Target, a J domain-containing protein from Cyanophyceae: MSNNDQVTQYTAGALKSQYKTFKQAKLALNIKAQSWQALVDKLNAPSYEQIKEQLLKLEQENQFLQKENEILKNSISKTKDFDEVGFWLLDKNFNRSNFSDFEISEEQTKIESKANLFYKKLAQKYHPDKGGTEMQMSNLNRLYEQMMALVAMNNGLGR

Starting minibinder: SNLSAEERKRIMEILFDINDIVGDAIQRYYREGSEASGISEEDLRYLERLNNRIIDALAALAR

Co-folded model of the target and the binder:
Amino acid sequence: MSNNDQVTQYTAGALKSQYKTFKQAKLALNIKAQSWQALVDKLNAPSYEQIKEQLLKLEQENQFLQKENEILKNSISKTKDFDEVGFWLLDKNFNRSNFSDFEISEEQTKIESKANLFYKKLAQKYHPDKGGTEMQMSNLNRLYEQMMALVAMNNGLGR
Amino acid sequence: SNLSAEERKRIMEILFDINDIVGDAIQRYYREGSEASGISEEDLRYLERLNNRIIDALAALAR
Repeated sequence: MSNNDQVTQYTAGALKSQYKTFKQAKLALNIKAQSWQALVDKLNAPSYEQIKEQLLKLEQENQFLQKENEILKNSISKTKDFDEVGFWLLDKNFNRSNFSDFEISEEQTKIESKANLFYKKLAQKYHPDKGGTEMQMSNLNRLYEQMMALVAMNNGLGR
Repeated sequence: SNLSAEERKRIMEILFDINDIVGDAIQRYYREGSEASGISEEDLRYLERLNNRIIDALAALAR
């Protein structure tokens, strides 16, 4: 961008103090306008070259963003299976109302050995050593704590 | 604690009922977003803290 593209703001007051009449200002500036304000607006407008440069930059940015969007869309469309368990564990919170969405059966909240088998199955998949994240494993542990509380409640509580 | 097993069970049932409501609200936020759910990000952080405290309480009562 050249320094000549910087725009000075004109006011009607400044033009009126420089030129005695509106007609005189129009002739001196060689601008067709129907009022002082229209003359000011044309003087303050971006030049044709400034608008052209801005449009070119925007067009280039739009093309770049469109290409990035197509790459992302193709990446998503190649995904065969969406891991709903992994995705919901990434929502930070275990939620008992989601049990049916995670295929947790009533027996897994009543029988400790079945709760443990379910936990082990998911831990093998989401453990950090197996490619899971610490957040995923933490959320699984919170799920397990709720399951074990249900097992304890269903089987009678200790002292 | 001086609470009987029956008293602990009643408290756990209430906590699970509350946690169902809390969990449903958290799930609506993530599925629908803040504006559609009516749940602000500040509300979400409170609900998440409450959910964790309820789970901690349930684990303690189950011991």

All structures and binding outcomes here are predictions drawn from computed models of the binder with its target, and none has been measured.

## Design 1: p.Arg31Asn/p.Ala62Leu

Predicted affinity after p.Arg31Asn/p.Ala62Leu is greatly reduced relative to the parent, meaning the best design so far (here, the starting binder). In the parent, Arg31 on helix 1 rests against target Trp88, and Ala62 on helix 2 against target Ala149. The variant cannot be placed reliably on the target. Asparagine may be too short or leucine too bulky, but their effects cannot be separated.

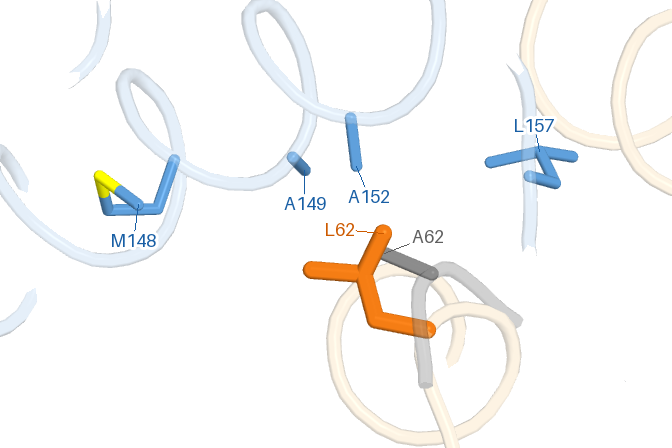
The p.Ala62Leu swap overlaid on the parent's pose, with the old side chain gray, the new one orange, and target Met148, Ala149, Ala152 and Leu157 blue. Only one of the repeated predictions is pictured each time, with dashes for its possible hydrogen bonds; the description keeps to bonds found in a majority of the models.

## Design 2: p.Glu13Thr/p.Asp56Glu

The computed binding call for p.Glu13Thr/p.Asp56Glu is essentially no change, and the parent stays. Binder Glu13 lies against target Met153, which threonine only grazes. Binder Asp56 forms a salt bridge with target Arg142 near the like-charged Glu145, whereas glutamate hardly meets Arg142. Binder Asn52 and Ile55 also lose their Arg142 contacts, while binder Tyr30 gains one with target Trp88. That gain and reduced repulsion may offset the losses.

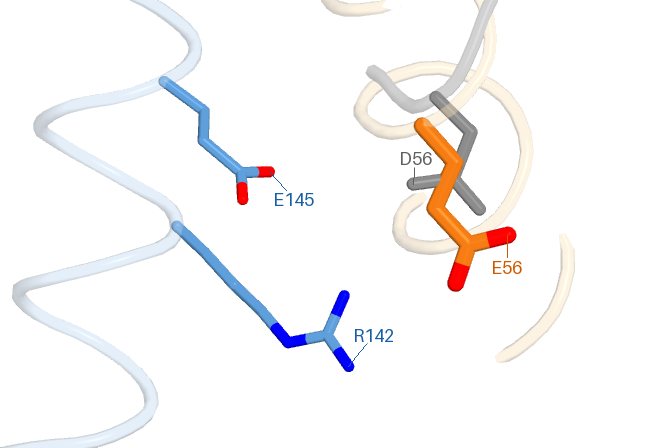
The p.Asp56Glu swap with target Arg142 and Glu145.

## Design 3: p.Lys9Trp/p.Ile55Asp

Making p.Lys9Trp/p.Ile55Asp in the binder weakens predicted binding. The parent's Lys9 leans on target Met153, and its Ile55 sits among target Phe94, Arg142 and Gln146. The variant has no dependable pose. Putting a charge where isoleucine meets an aromatic ring is plausibly costly, though the bulky tryptophan could also contribute.

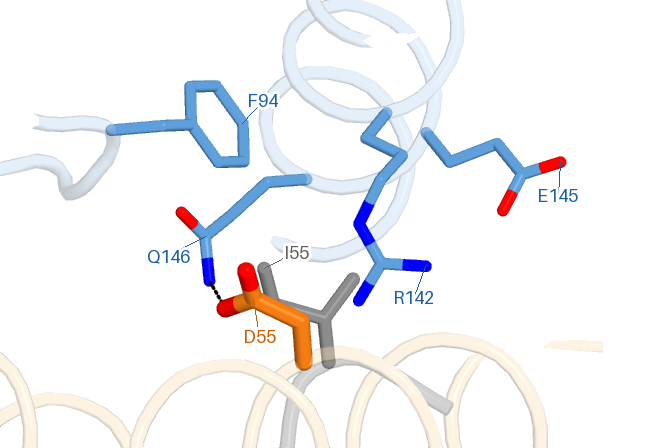
The p.Ile55Asp swap with target Phe94, Arg142, Glu145 and Gln146.

## Design 4: p.Met12Gln

If p.Met12Gln is made, binding is expected to be much poorer. Binder Met12, on helix 1, fits into a hydrophobic patch formed by target Ala149, Met153 and Leu157. With glutamine, the binder's placement becomes uncertain. The side chains are similar in length, which suggests that the patch poorly accommodates a polar amide.

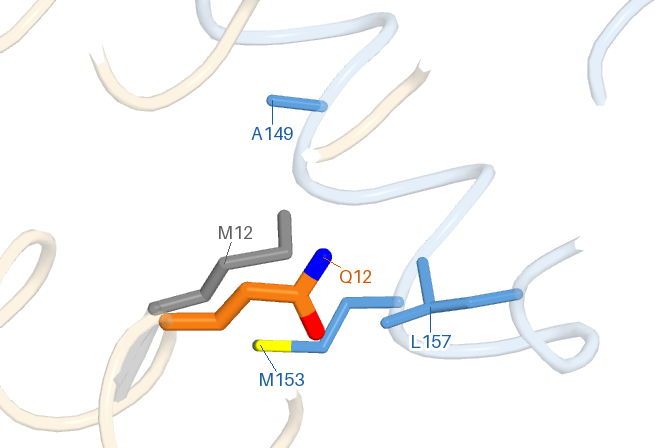
The p.Met12Gln swap overlaid on the parent's pose, with target Ala149, Met153 and Leu157.

## Design 5: p.Arg8Glu

The swap p.Arg8Glu is predicted to impair binding. Binder Arg8 lies along target Leu157 and hydrogen bonds to the backbone of target Gly158. Glutamate is shorter, oppositely charged and unable to donate that bond. Any of these could matter, but the variant's pose is too uncertain to tell.

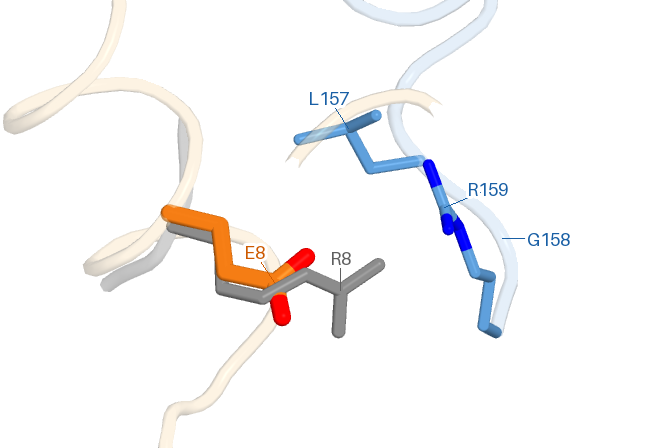
The p.Arg8Glu swap with target Leu157, Gly158 and Arg159.

## Design 6: p.Asn51Arg

Predicted affinity after p.Asn51Arg is improved, and this design becomes the parent. On helix 2, binder Asn51 only brushes target Phe94. Arginine lies against that ring and hydrogen bonds to the backbone of target Lys92, probably thanks to its longer reach. Elsewhere, binder Gly23 gains a backbone hydrogen bond to target Asn93, and binder Tyr30 settles against target Trp88.

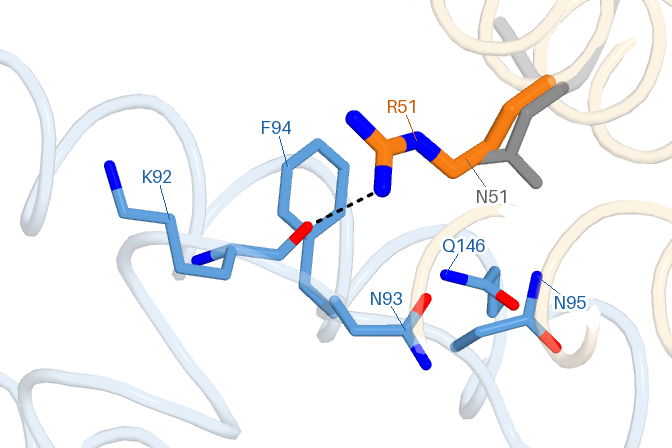
The p.Asn51Arg swap with target Lys92, Asn93, Phe94 and Asn95.

## Design 7: p.Ile21Leu

The computed binding call for p.Ile21Leu is a gain, so the swap joins Arg51 in the parent. Neither isoleucine nor leucine at this helix 1 position keeps a consistent contact with the target, and the contacts do not explain the result. Leucine generally favors helices more than isoleucine does and may steady the binder's own fold.

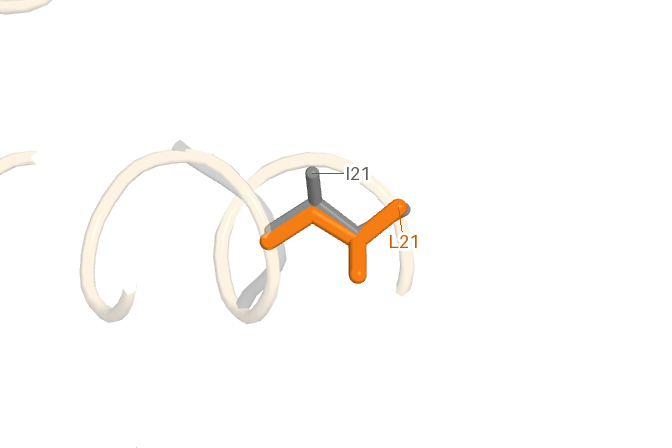
The p.Ile21Leu swap, with no target residue near enough to draw.

## Design 8: p.Asn52His

Making p.Asn52His in the binder sharply weakens predicted binding. Binder Asn52, on helix 2, has a backbone hydrogen bond to target Arg142. Histidine rests against Arg142 without that bond. Its larger ring may interfere with the close approach of the helix.

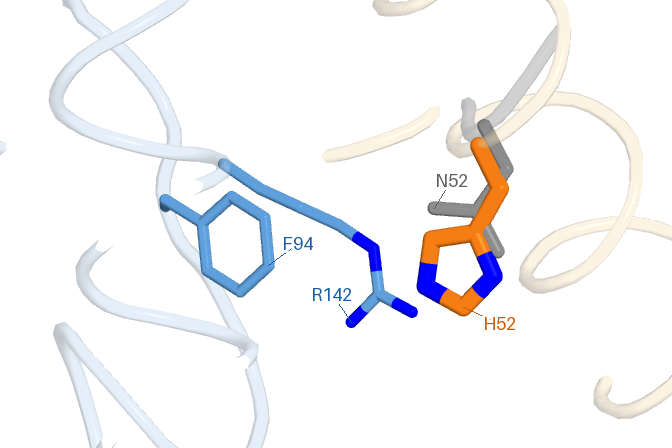
The p.Asn52His swap with target Phe94 and Arg142.

## Design 9: p.Leu58Gln

If p.Leu58Gln is made, binding is expected to be far poorer. Binder Leu58, on helix 2, makes only glancing contact with target Ala149, yet the glutamine variant finds no reliable pose. So light a contact hardly explains the loss, and leucine may instead help hold the binder's helices in position.

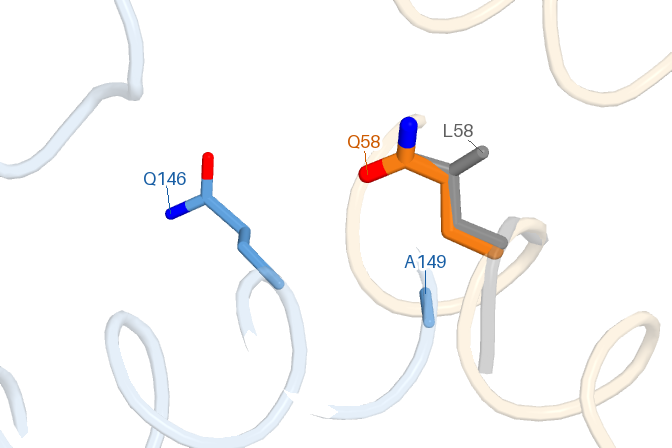
The p.Leu58Gln swap overlaid on the parent's pose, with target Gln146 and Ala149.

## Design 10: p.Asn19Leu

The swap p.Asn19Leu is predicted to impair binding. Binder Asn19, on helix 1, makes a backbone hydrogen bond with target Asn95, while leucine lies against target Gln146 instead. Nonpolar contact in these polar surroundings seems a poor exchange for the bond.

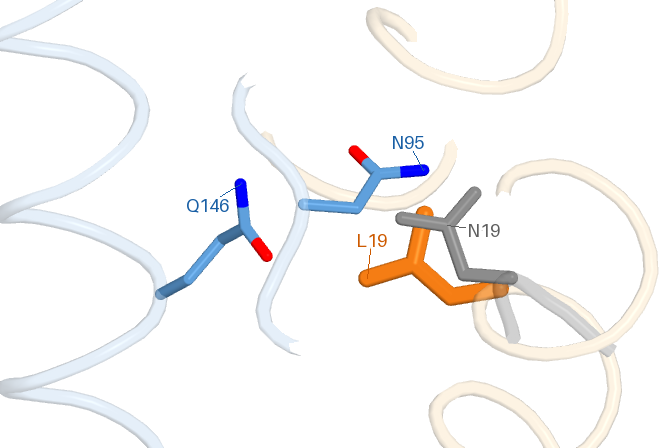
The p.Asn19Leu swap with target Asn95 and Gln146.

## Design 11: p.Asn52Glu

Predicted affinity after p.Asn52Glu is reduced. Glutamate keeps the backbone hydrogen bond to target Arg142 and adds a salt bridge with it, but binder Ile55 loses contact with target Glu145. As with histidine, a larger side chain may disturb how helix 2 sits, and the new charge pair apparently does not compensate.

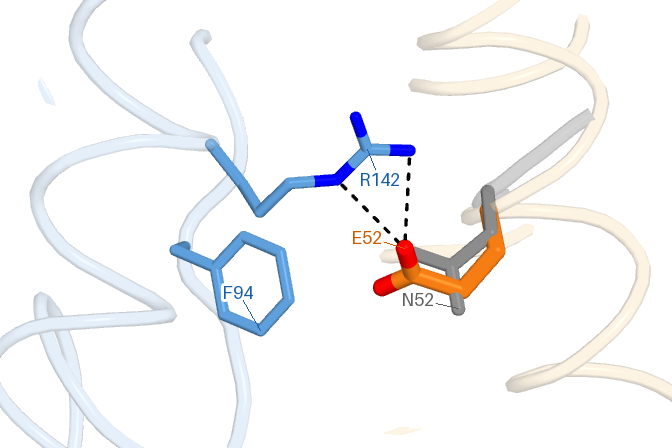
The p.Asn52Glu swap with target Phe94 and Arg142.

## Design 12: p.Gly23Asn

The computed binding call for p.Gly23Asn is a large loss. The parent's Gly23, on helix 1, has a backbone hydrogen bond to target Asn93. Asparagine gives this up and presses against target Asn95. The target loop may pass too close here to leave room for that side chain.

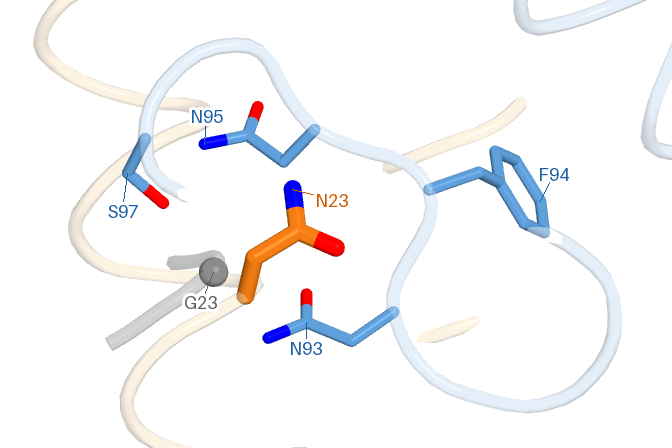
The p.Gly23Asn swap with target Asn93, Phe94, Asn95 and Ser97.

## Design 13: p.Leu58Tyr

Making p.Leu58Tyr in the binder greatly weakens modeled binding. Leucine's faint contact with target Ala149 disappears, tyrosine finds no lasting partner on the target, and the binder adopts a different pose. This fits the idea that Leu58 supports the shape of the binding face.

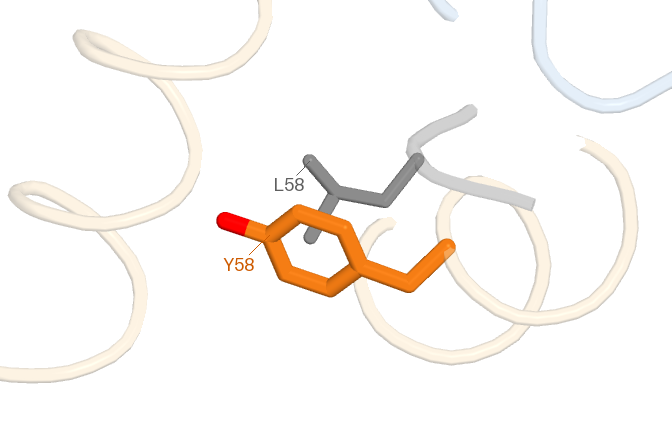
The p.Leu58Tyr swap with the parent overlaid on the new pose and no target residue near enough to draw.

## Design 14: p.Arg8Phe

If p.Arg8Phe is made, binding is expected to be much poorer. Phenylalanine touches target Ala152, Leu157 and Gly158 but lacks arginine's hydrogen bond to the Gly158 backbone. Binder Ala59 gains contact with target Glu145, while binder Lys9 parts from target Met153 and binder Met12 from target Leu157. Together with the glutamate result, this suggests that the site suits a long, flexible hydrogen bond donor.

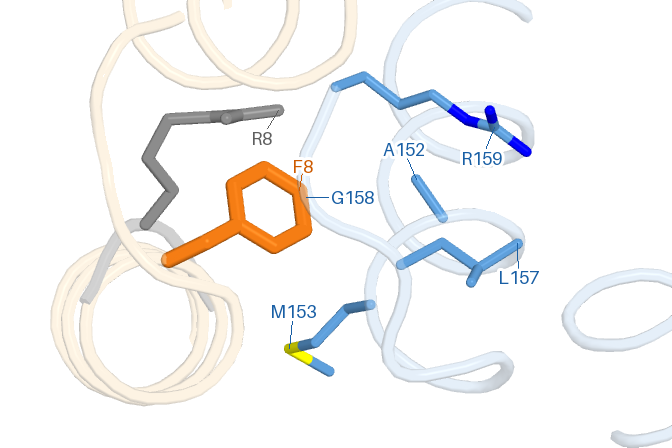
The p.Arg8Phe swap with the parent overlaid on the new pose, beside target Ala152, Met153, Leu157 and Gly158.

## Design 15: p.Lys9Thr

The swap p.Lys9Thr is predicted to impair binding. Both lysine and threonine rest against target Met153, so the contacts offer no clear explanation. Threonine's branching may suit helix 1 less well, or the lost positive charge may matter.

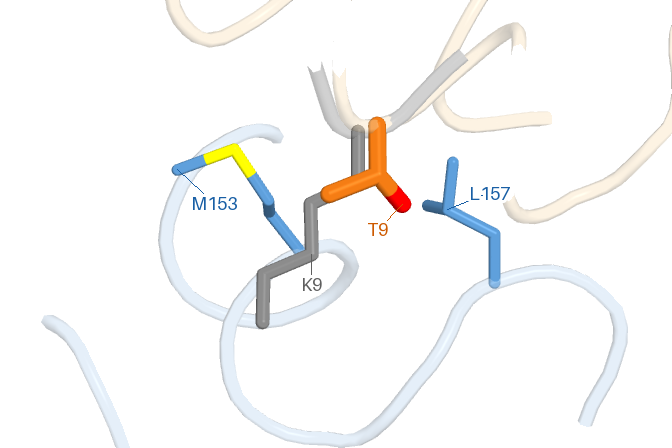
The p.Lys9Thr swap with target Met153 and Leu157.

## Design 16: p.Leu58Phe

Predicted affinity after p.Leu58Phe is greatly reduced. Where the parent's leucine skims target Ala149, the variant yields no trustworthy placement. Glutamine, tyrosine and phenylalanine all fare badly here, so the position seems to need leucine's size and shape, with hydrophobicity alone being insufficient.

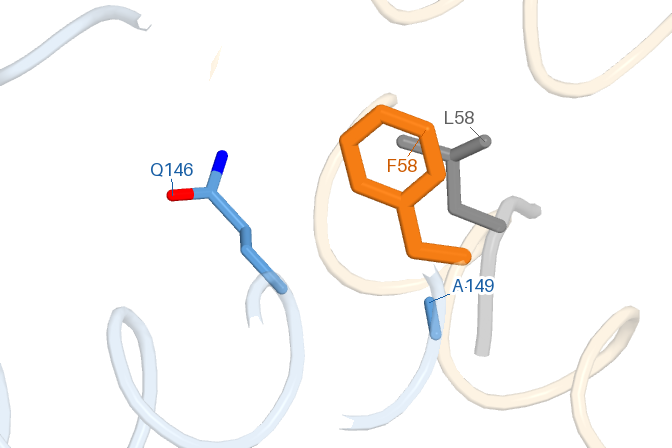
The p.Leu58Phe swap with target Gln146 and Ala149.

## Design 17: p.Asp20Asn

The computed binding call for p.Asp20Asn is a large loss. Binder Asp20, on helix 1, lies against target Arg96 and forms a salt bridge with it. Asparagine instead contacts target Ser97 and hydrogen bonds to its backbone. Binder Asp17 also loses its salt bridge to Arg96, and binder Ile55 its contact with target Glu145. Since the swap nearly preserves shape, the missing charge is the likely cause.

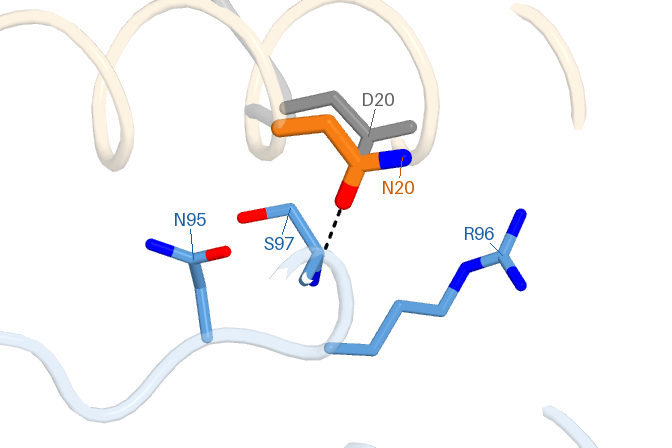
The p.Asp20Asn swap with the parent overlaid on the new pose, beside target Asn95, Arg96 and Ser97.

## Design 18: p.Ala5Ser/p.Asp24Ile

Making p.Ala5Ser/p.Asp24Ile in the binder strengthens predicted binding, and both helix 1 swaps enter the parent. Before and after, position 5 only grazes target Leu157, as position 24 does target Ser97. Binder Phe16 gains contact with target Gln146 and binder Asp20 with Ser97, while binder Gly23 loses its bond to target Asn93. The helix may settle a little differently, but neither swap can be credited alone.

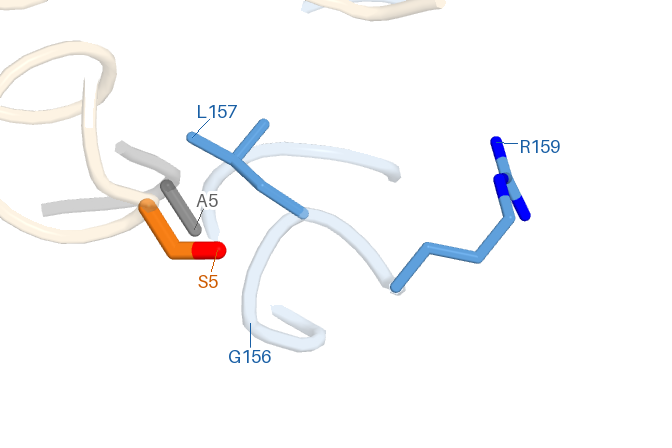
The p.Ala5Ser swap with target Gly156, Leu157 and Arg159.

## Design 19: p.Phe16Leu/p.Asn52Gly

If p.Phe16Leu/p.Asn52Gly is made, binding is expected to be far poorer. Binder Phe16 spans target Arg96, Gln146, Ala149, Leu150 and Met153, and leucine no longer reaches Gln146 or Ala149. Binder Gly52 keeps the backbone bond to target Arg142. Binder Asn19 and Gly23 gain hydrogen bonds to target Asn95 and Asn93, respectively, while binder Asp20 and Gln27 lose packing against target Ser97 and Asn93. A less well filled pocket, glycine's tendency to loosen helices, or both could be responsible.

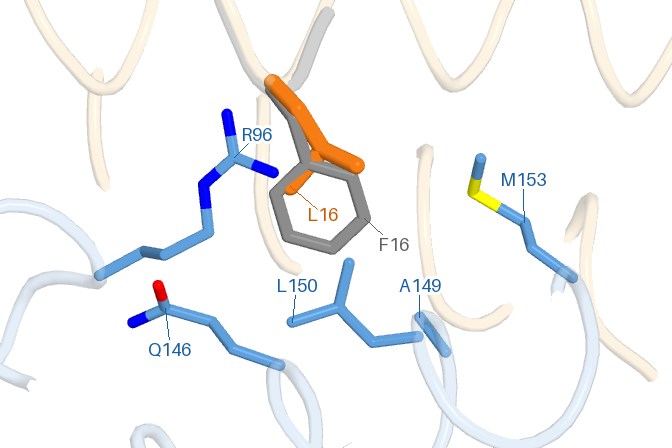
The p.Phe16Leu swap with target Arg96, Gln146, Ala149, Leu150 and Met153.

## What the predictions favor

The best overall is design 18, which carries p.Ala5Ser/p.Ile21Leu/p.Asp24Ile/p.Asn51Arg. It is predicted to bind far better than the starting binder, and its interface is modeled with confidence.

Final sequence: SNLSSEERKRIMEILFDINDLVGIAIQRYYREGSEASGISEEDLRYLERLRNRIIDALAALAR

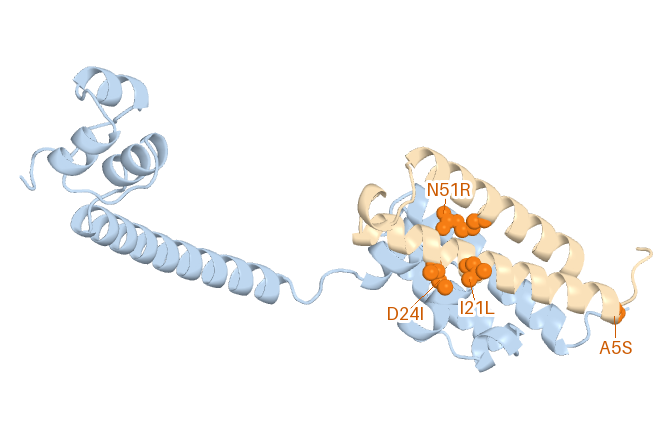
The final complex, with the target pale blue, the binder pale orange and the side chains that differ from the start as orange spheres.

On binder helix 1, the predictions favor hydrophobic Met12 and Phe16 against the target surface around Ala149 and Met153, flanked by long, basic Arg8 and Lys9. They favor negative charge facing target Arg96, supplied by binder Asp20 and Asp17, with polar Asn19 and tiny Gly23 beside the target's Asn93 to Asn95 loop. Binder Gln27, Tyr30 and Arg31 cover target Trp88, though none is tested alone.

On helix 2, they favor an arginine at 51 that reaches target Phe94 and the Lys92 backbone. Compact Asn52, nonpolar Ile55 and acidic Asp56 gather around target Arg142, although the Asp56 salt bridge is lost in one paired swap at no clear net cost. Leucines at binder positions 21 and 58, and the Ser5/Ile24 pair, are favored despite little or no target contact.

The predictions argue against a polar amide at binder position 12, neutralizing Asp20, enlarging Gly23 or Asn52, and replacing Arg8 or Leu58 with an aromatic residue. An added salt bridge or extra packing tends not to improve predicted binding when it comes at the expense of these features.